# Side-chain replacements in a helical minibinder against an Hpt domain

The most distinctive residue of this site is a phenylalanine near the end of the target chain, an aromatic side chain that the binder can cover. The target is an Hpt domain-containing protein from Erythrobacteraceae, possibly one domain of a longer protein. The binder is a 78-residue minibinder whose helices 1 and 2 both contact it.

Target sequence: MRMLPRSLDTALATAVGPDPALHRELRDALLESVERQVDLLRQARGDAHWYTVSARIRGLAVSFMDEDLTTVADAALLSAPGEPVVIDELTRWIEQTREEPIPG

Starting design: SEKIRRLEEALLFIKRALYGLMWNYVEDRRLEEGLTEEEEEEAIREAEEKFRRIEERADKLYRRIEKLVREEEEEEEE

Co-folded model of the target and the binder:
Amino acid sequence: MRMLPRSLDTALATAVGPDPALHRELRDALLESVERQVDLLRQARGDAHWYTVSARIRGLAVSFMDEDLTTVADAALLSAPGEPVVIDELTRWIEQTREEPIPG
Amino acid sequence: SEKIRRLEEALLFIKRALYGLMWNYVEDRRLEEGLTEEEEEEAIREAEEKFRRIEERADKLYRRIEKLVREEEEEEEE
């Protein structure tokens, strides 16, 4: 079975078509922002920080129409602060996004 | 037309994405330290500069759409 396409790549391909420079700029900007937020989650010292940062990741995901990231951010909002499964899923999203080639 | 519609959808996506990026940048500063009004204005200016190239691409797309709309209006006027 082929892996399903990643939600971010589908959204970007639909929105910006064959403009690889703009595609790359938007992906890199999202990636940088999410990496920052995940670092904050790893260092969160209280419940308020965990849920505030998780909500910000969700906002970014919705803005880019990234359903995969939205799903993980929703899980973070429903989890106990520090939940390792959520951190692992977010880290995987980052690694997959960083390594994804840009079409074109 | 279909071409104009697709370009308008692209512009809408870019504007939403840009809003999310800029809002998150400013909120990231607030979360770590809290901000005075002056610091908030500085964070907004920093976000504007950080994402300037994306804003410029959105502006170019907007102008392309305006040109195409004008051209269609001129073709319909004889």
């Amino acid at each position: 079975m082929r892996m399903l396409p990643r939600s971010l790549d589908t959204a970007l391909a639909t929105a910006v078509g064959p403009d690889p420079a703009l595609h790359r700029e938007l992906r890199d900007a999202l990636l940088e922002s999410v990496e920052r937020q995940v670092d904050l989650l790893r260092q969160a010292r209280g419940d308020a920080h965990w849920y505030t940062v998780s909500a910000r990741i969700r906002g970014l995901a919705v803005s880019f129409m990234d359903e995969d990231l939205t799903t993980v951010a929703d899980a973070a909002l429903l989890s106990a602060p520090g939940e390792p499964v959520v951190i692992d899923e977010l880290t995987r999203w980052i690694e997959q996004t960083r390594e994804e080639p840009i079409p074109g | 037309s279909e071409k104009i519609r697709r370009l308008e959808e692209a512009l809408l996506f870019i504007k939403r994405a840009l809003y999310g990026l800029m809002w998150n940048y400013v909120e990231d500063r607030r979360l770590e330290e809290g901000l005075t009004e002056e610091e908030e204005e500085e964070a907004i200016r920093e976000a504007e500069e950080k994402f300037r190239r994306i804003e410029e691409r959105a502006d170019k797309l907007y102008r392309r759409i305006e040109k195409l709309v004008r051209e269609e209006e001129e073709e319909e006027e004889e």

In the starting model, the target's Phe64 is covered by Phe13, Ala17 and Leu21 of binder helix 1. Further along that helix, Asp28 and Glu32 face the target's Arg36, while helix 2 brings Ile54 to Glu25 and Leu26 and Lys50 to the target's Glu32.

Nothing here has been measured in a laboratory: the structures are modelled, and each effect is called from how a structure prediction model scores the interface. Each mutant is built from the reference, the best design so far, and replaces it only if it is predicted to bind better.

## I54H

Replacing Ile54, midway along helix 2, with histidine gives a mutant that is far less likely to bind, by the model. Ile54 packs against the target's Glu25 and Leu26. His54 has no reliably modelled position, so its contacts cannot be read. A plausible reason is that a polar ring is a poor substitute for an aliphatic side chain beside Leu26.

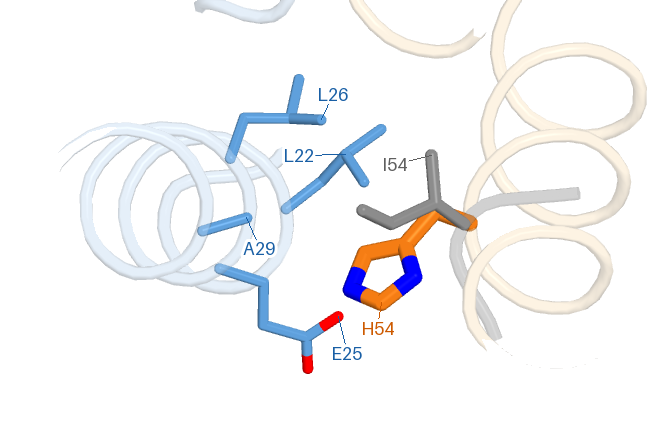
Close-up of I54H, with the old side chain in gray, the new one in orange and the target's Leu22, Glu25, Leu26 and Ala29 in blue. The close-ups each come from a single predicted structure, whose polar contacts are dashed; the text follows the consensus of the predictions, so the two can differ.

## A17L

The A17L mutant, altered in the middle of helix 1, is predicted to bind worse. Ala17 packs on the target's Phe64; Leu17 keeps that contact and adds Ser63. Nearby, binder Ile14 gains Ala15 and Leu26, and Leu18 also reaches Leu26, but Phe13 loses Leu12 and Phe64. The larger side chain may be crowding Phe13 away from the aromatic residue they share.

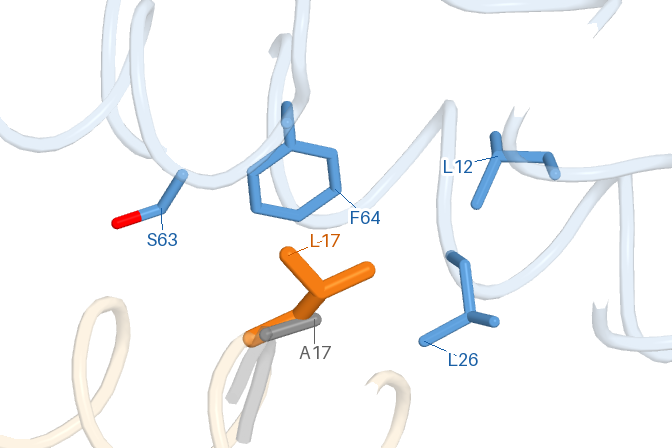
Close-up of A17L, with the target's Leu12, Leu26, Ser63 and Phe64.

## F13W + I54L

This double mutant comes out behind in the prediction. On helix 1, Trp13 retains Phe13's contacts with the target's Leu11-side neighbors Ala11 and Leu12, and with Phe64 and Met65, but loses Ala15. On helix 2, Leu54 touches Glu25 and Leu26 just as Ile54 does, and binder Ile14 gains Leu26. The contacts hardly account for the decline, and the two replacements cannot be judged separately.

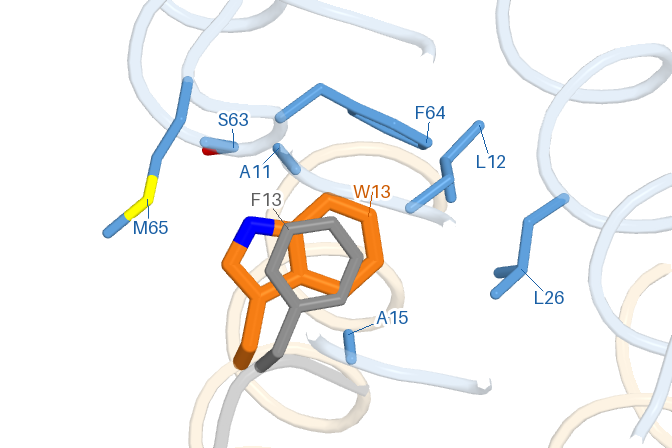
Close-up of F13W, with the target's Ala11, Leu12, Ala15, Leu26, Ser63, Phe64 and Met65.

## K50N + R57K

With both helix 2 replacements in place, predicted affinity decreases sharply. Lys50 forms a salt bridge with the target's Glu32, whereas Asn50 makes no steady contact. Lys57 preserves what Arg57 does, a salt bridge with Asp19 and packing on Leu22. The lost charge pair at position 50 is the visible difference, though the pairing of edits leaves the blame unassigned.

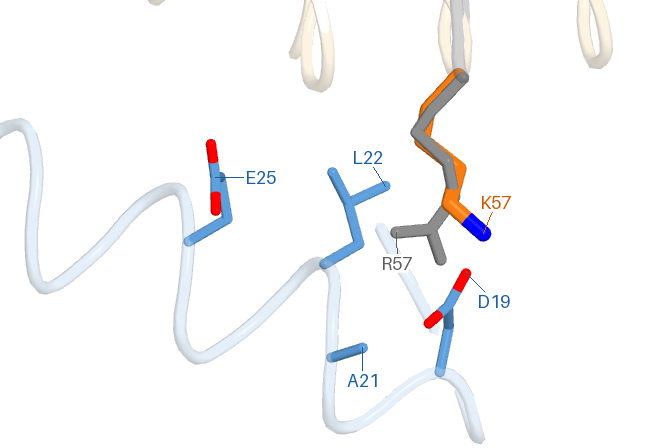
Close-up of R57K, with the target's Asp19, Ala21, Leu22 and Glu25.

## A17S

Serine at position 17 makes the mutant much less likely to bind, by the model. Ser17 still packs on the target's Phe64, as Ala17 does, and its side chain adds a hydrogen bond to the backbone of Ser63. The contacts therefore do not explain the fall. One possibility is the cost of placing a polar group in a largely nonpolar spot.

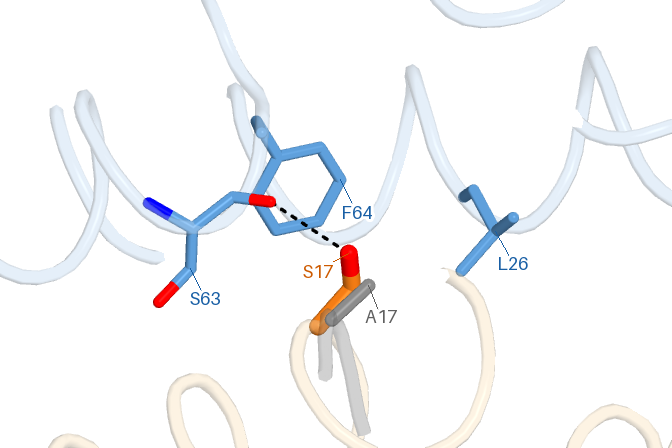
Close-up of A17S, with the target's Leu26, Ser63 and Phe64.

## L21V + D28N

This helix 1 double mutant is predicted to bind about as well as the reference, which stays in place. Val21 holds Leu21's contacts with the target's Ala29 and Phe64. Asn28 keeps the hydrogen bond to Gln37 but gives up Asp28's salt bridges with Arg36 and Arg56, while binder Leu31 gains packing on Arg56. Any separate effects of the two replacements could be offsetting each other.

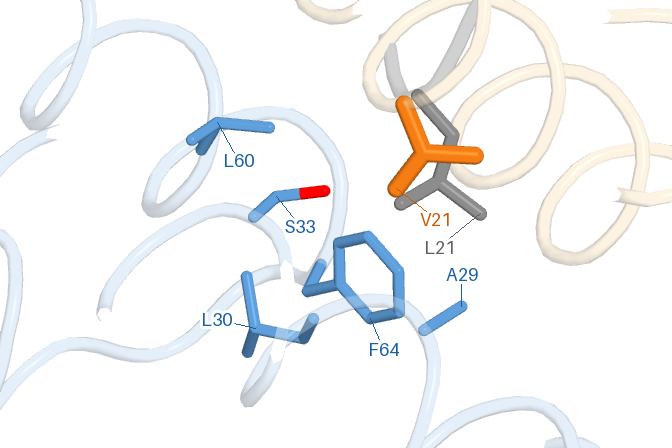
Close-up of L21V, with the target's Ala29, Leu30, Ser33, Leu60 and Phe64.

## N24Y

Tyrosine at position 24, in the second half of helix 1, leaves the mutant far behind in the prediction. Asn24 packs on the target's Leu60. Tyr24 is not placed with any confidence, so no new contact can be credited to it. Its much larger side chain may simply not fit where asparagine does.

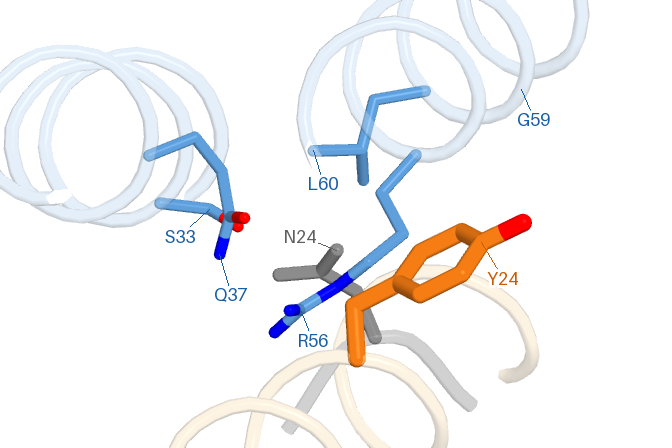
Close-up of N24Y, with the target's Ser33, Gln37, Arg56, Gly59 and Leu60.

## W23I

Exchanging Trp23 for isoleucine leaves predicted affinity essentially unchanged. Trp23, on helix 1, packs on the target's Arg56, and Ile23 makes no steady contact. Next to it, the side chain of Asn24 gains a hydrogen bond to the backbone of Arg56, which may compensate. The tryptophan's size does not appear to be essential here.

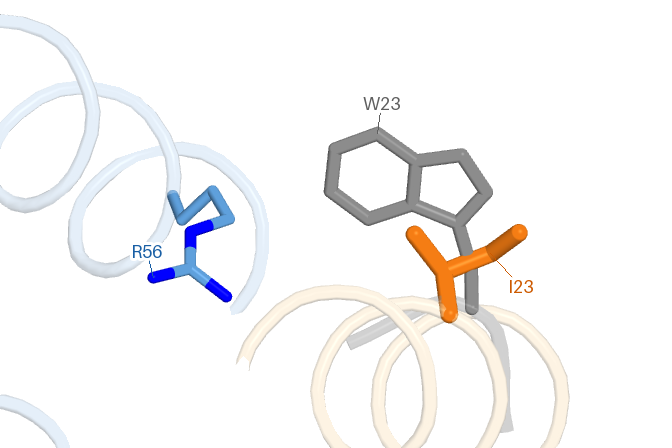
Close-up of W23I, with the target's Arg56.

## I54F

The I54F mutant is predicted to bind much worse. This happens even though Phe54 packs on more of the target than Ile54: it keeps Glu25 and Leu26 and adds Leu22 and Ala29. The contact pattern offers no explanation. The bulk of an aromatic ring may carry a cost that the added contacts do not show.

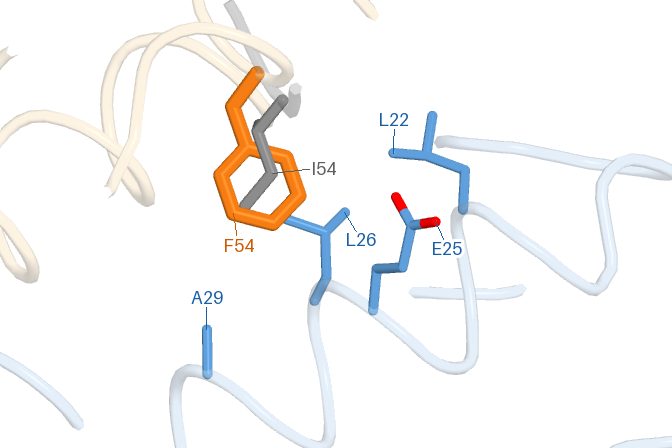
Close-up of I54F, with the target's Leu22, Glu25, Leu26 and Ala29.

## A17E

With glutamate at position 17, the mutant falls far behind the reference in the prediction. Ala17's packing on the target's Phe64 has no dependable counterpart, because Glu17 is not modelled confidently. A charged side chain is probably ill suited to a place beside a phenylalanine.

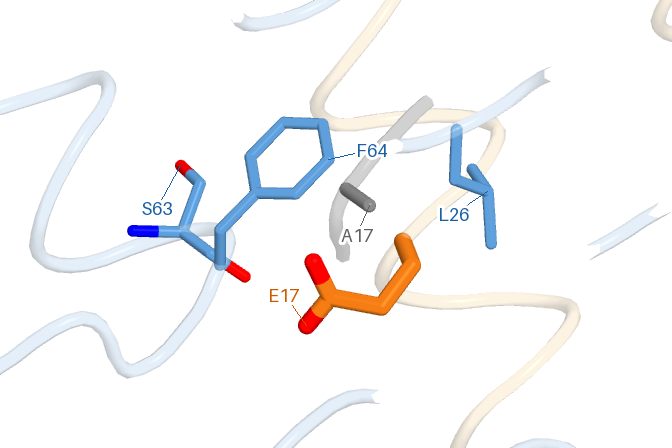
Close-up of A17E, the mutant laid onto the earlier design's pose, with the target's Leu26, Ser63 and Phe64.

## A10N + N24T

This helix 1 double mutant comes out ahead in the prediction and becomes the new reference, carrying both Asn10 and Thr24. Ala10 makes only slight contact with the target's Ala15, while Asn10 packs on it. Thr24 keeps Asn24's contact with Leu60 and adds Gln37. Elsewhere, binder Ile14 gains Ala15, Leu18 gains Leu26, and the side chain of Tyr62 gains a hydrogen bond to the backbone of Ala15. The broader contact fits the gain, but it cannot be divided between the two replacements.

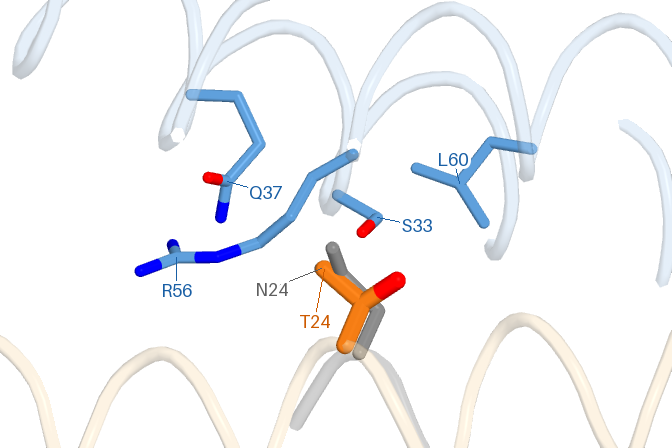
Close-up of N24T, with the target's Ser33, Gln37, Arg56 and Leu60.

## K50Q

Glutamine in place of Lys50 makes the mutant less likely to bind, by the model. Lys50's salt bridge with the target's Glu32 gives way to a marginal contact. Binder Arg53 also loses a salt bridge with Glu25, while binder Glu32 gains packing on Leu40. Glutamine is polar but uncharged, so the loss of attraction to an acidic residue is a likely cause.

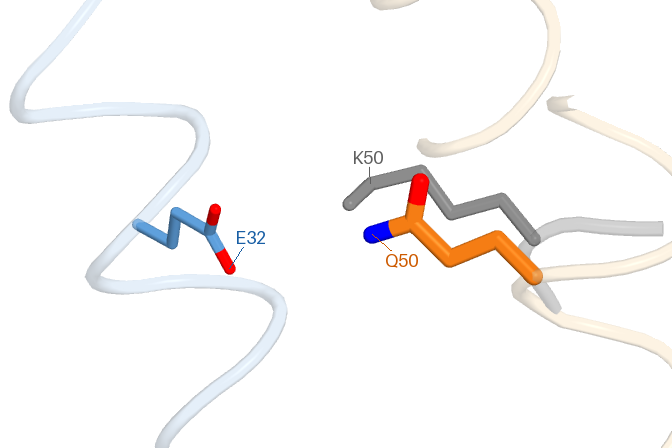
Close-up of K50Q, with the target's Glu32.

## G20N

Asparagine at position 20 of helix 1 leaves the prediction about level with the reference. Gly20 comes only marginally near the target's Leu60 and Ser63; Asn20 packs on both and hydrogen-bonds to Ser63. Binder Ile14 also gains Leu26, but Arg53 loses its salt bridge with Glu25. That loss may cancel the local gains.

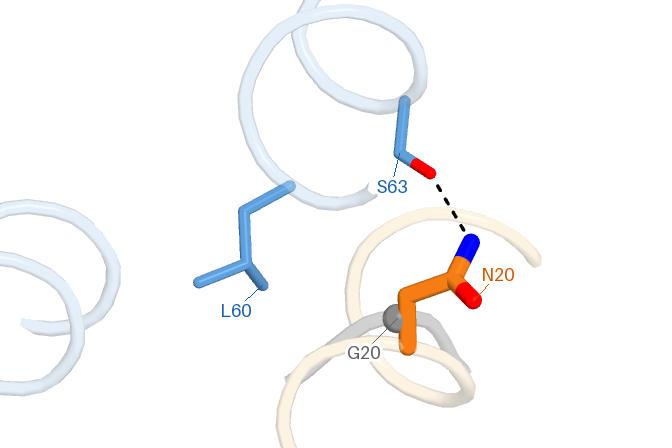
Close-up of G20N, with the target's Leu60 and Ser63.

## L31Q

The L31Q mutant is predicted to bind better and becomes the reference, so Gln31 joins Asn10 and Thr24. Near the end of helix 1, Leu31 packs on the target's His49. Gln31 keeps that contact, adds Thr52 and hydrogen-bonds to Arg56. Binder Glu32 gains packing on Leu40 and a hydrogen bond to His49, although Glu27 loses its packing on Arg56 and Asp28 its salt bridge there. A polar side chain plausibly suits these polar neighbors better than leucine.

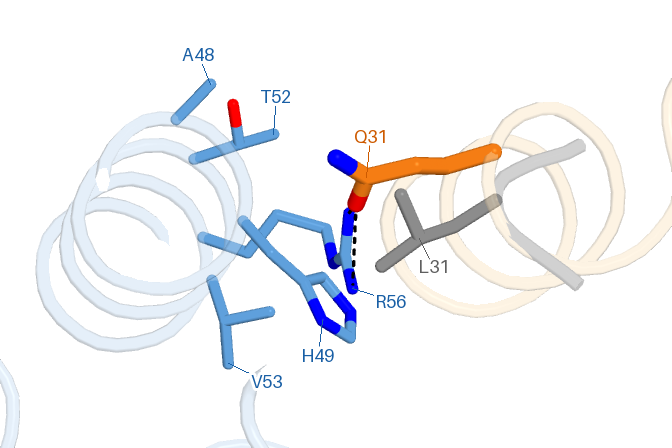
Close-up of L31Q, with the target's Ala48, His49, Thr52, Val53 and Arg56.

## K50E + L61A

Predicted affinity drops steeply in this helix 2 double mutant. Lys50's salt bridge with the target's Glu32 disappears, and Glu50 packs on Leu4 instead. Leu61 packs on Asp19, but Ala61 makes no steady contact. The whole pose shifts, and binder Ile14, Thr24 and Ile54 lose contacts with Ala15, Leu60 and Leu26 respectively. Reversing the charge opposite an acidic residue is a likely contributor, but the shares of the two replacements remain unknown.

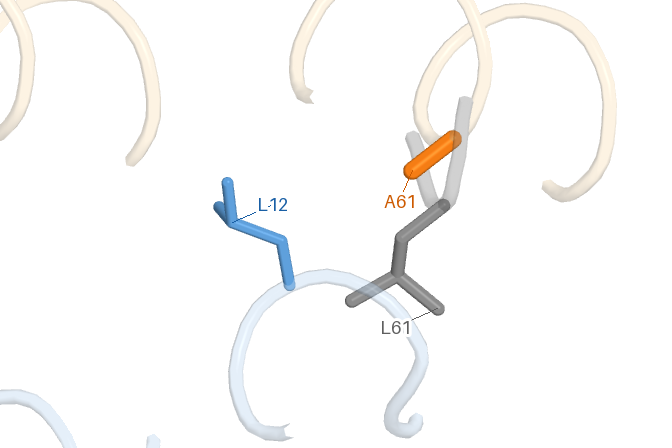
Close-up of L61A, the old binder laid onto the new pose, with the target's Leu12.

## E32K

Lysine at position 32, at the end of helix 1, gives a mutant that is predicted to bind worse. The binder's Glu32 packs on the target's Leu40 and hydrogen-bonds to His49. Lys32 instead places a positive charge close to the target's Arg36, and repulsion between the two probably contributes.

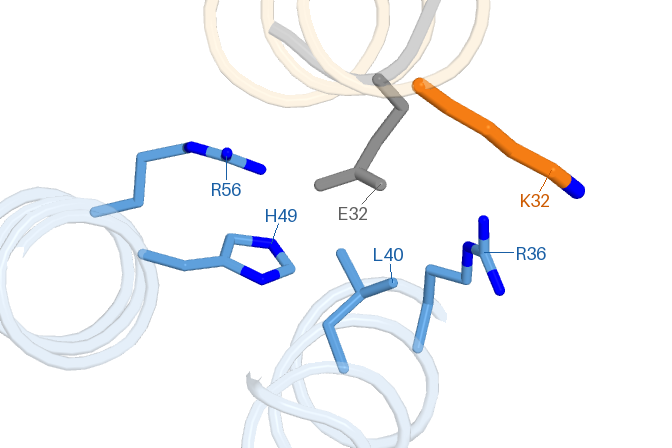
Close-up of E32K, with the target's Arg36, Leu40, His49 and Arg56.

## Y62S

Serine for Tyr62, late in helix 2, makes no real difference to predicted affinity. The tyrosine side chain's hydrogen bond to the backbone of the target's Ala15 is lost, and Ser62 has no steady contact. Asn10's side chain takes up a hydrogen bond to that same backbone, and binder Glu32 gains packing on His49 and a salt bridge with Arg56. Against this, Ile14, Leu18 and Leu21 lose Ala15, Leu26 and Leu60 respectively. Gains and losses may roughly balance.

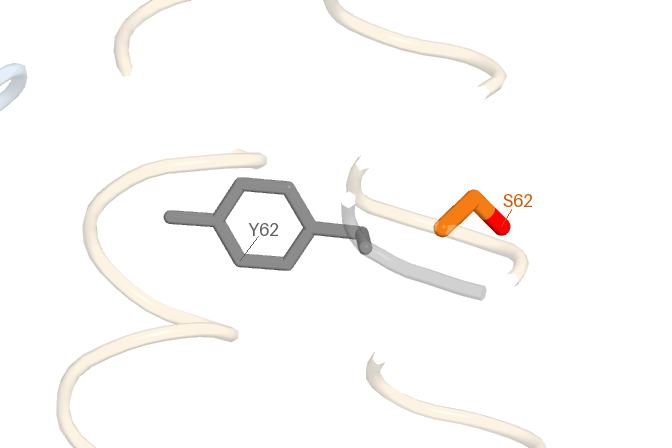
Close-up of Y62S, the old binder laid onto the new pose, with no target residue close enough to be drawn.

## I14V

The I14V mutant is more likely to bind, by the model, and becomes the reference, with Val14 added to the earlier replacements. On helix 1, Ile14 packs on the target's Ala15, whereas Val14 packs on Leu26. Binder Trp23 also regains packing on Arg56. Valine is slightly smaller but equally nonpolar, which may let it settle better against Leu26.

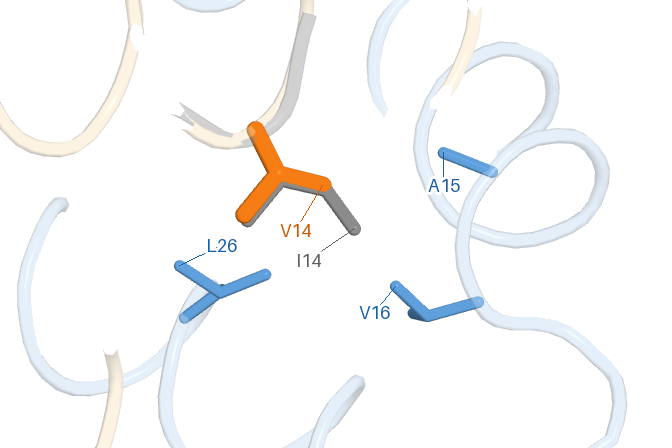
Close-up of I14V, with the target's Ala15, Val16 and Leu26.

## R16E + E32R

This helix 1 double mutant is predicted to bind worse than the reference. Position 16 makes only slight contact with the target's Ser63, with either arginine or glutamate. At position 32, the glutamate packs on Leu40, forms a salt bridge with Arg45 and hydrogen-bonds to His49; Arg32 instead sits near the like-charged Arg36. Binder Thr24 gains Arg56, while Gln31 loses His49. Charge repulsion at position 32 is the likelier problem, though R16E is not tested alone.

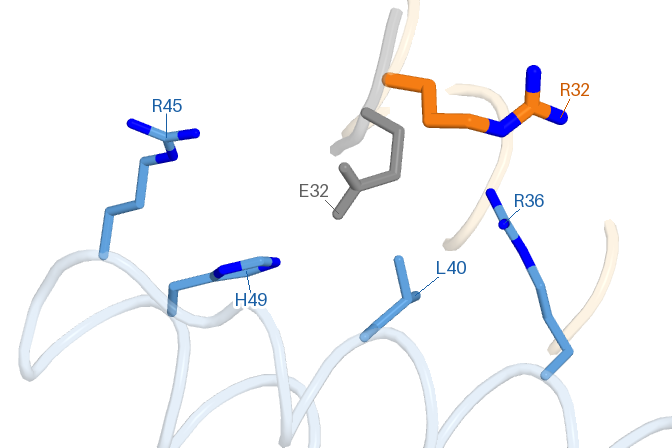
Close-up of E32R, with the target's Arg36, Leu40, Arg45 and His49.

## The final design

The best design is therefore the I14V mutant, which carries A10N, I14V, N24T and L31Q together. It is predicted to bind far better than the starting design.

Final design: SEKIRRLEENLLFVKRALYGLMWTYVEDRRQEEGLTEEEEEEAIREAEEKFRRIEERADKLYRRIEKLVREEEEEEEE

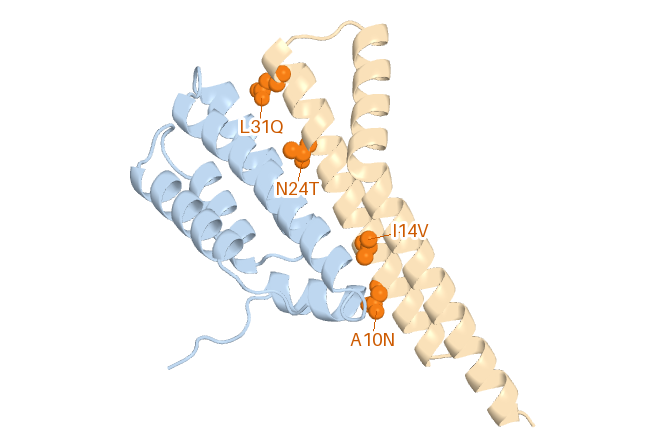
The whole final complex, with the target in pale blue, the binder in pale orange and the side chains that differ from the start as orange spheres.

## What this target wants from a binder

The predictions favor a helix 1 that is nonpolar in its middle and polar toward its end. Around the target's Phe64, Phe13, Ala17 and Leu21 form the core of the contact. Position 17 should stay small and nonpolar: leucine, serine and glutamate all do worse there, even when contacts are kept or gained. Position 14 favors valine, a compact nonpolar residue against Leu26. Tryptophan at 13 has no support, though it is tried only alongside I54L.

Further along, threonine at 24 is part of a favorable pair with Asn10, while tyrosine at 24 is strongly disfavored. Glutamine at 31 suits His49, Thr52 and Arg56. Position 32 should remain acidic, facing a target surface that includes Arg36 and Arg45; both basic replacements are predicted to be worse, one of them in combination with R16E.

On helix 2, position 50 calls for a positive charge opposite the target's Glu32. Glutamine alone weakens the prediction, and asparagine and glutamate do so within double mutants. Position 54 favors isoleucine: histidine and phenylalanine are strongly disfavored, and leucine appears only in a weaker pair.

Some positions are tolerant. Replacements at 20, 23 and 62 leave the prediction about level, as does the combined change at 21 and 28. The broader lesson is that extra contacts are no guarantee: in these predictions, size and charge that suit the site matter more than the number of target residues touched.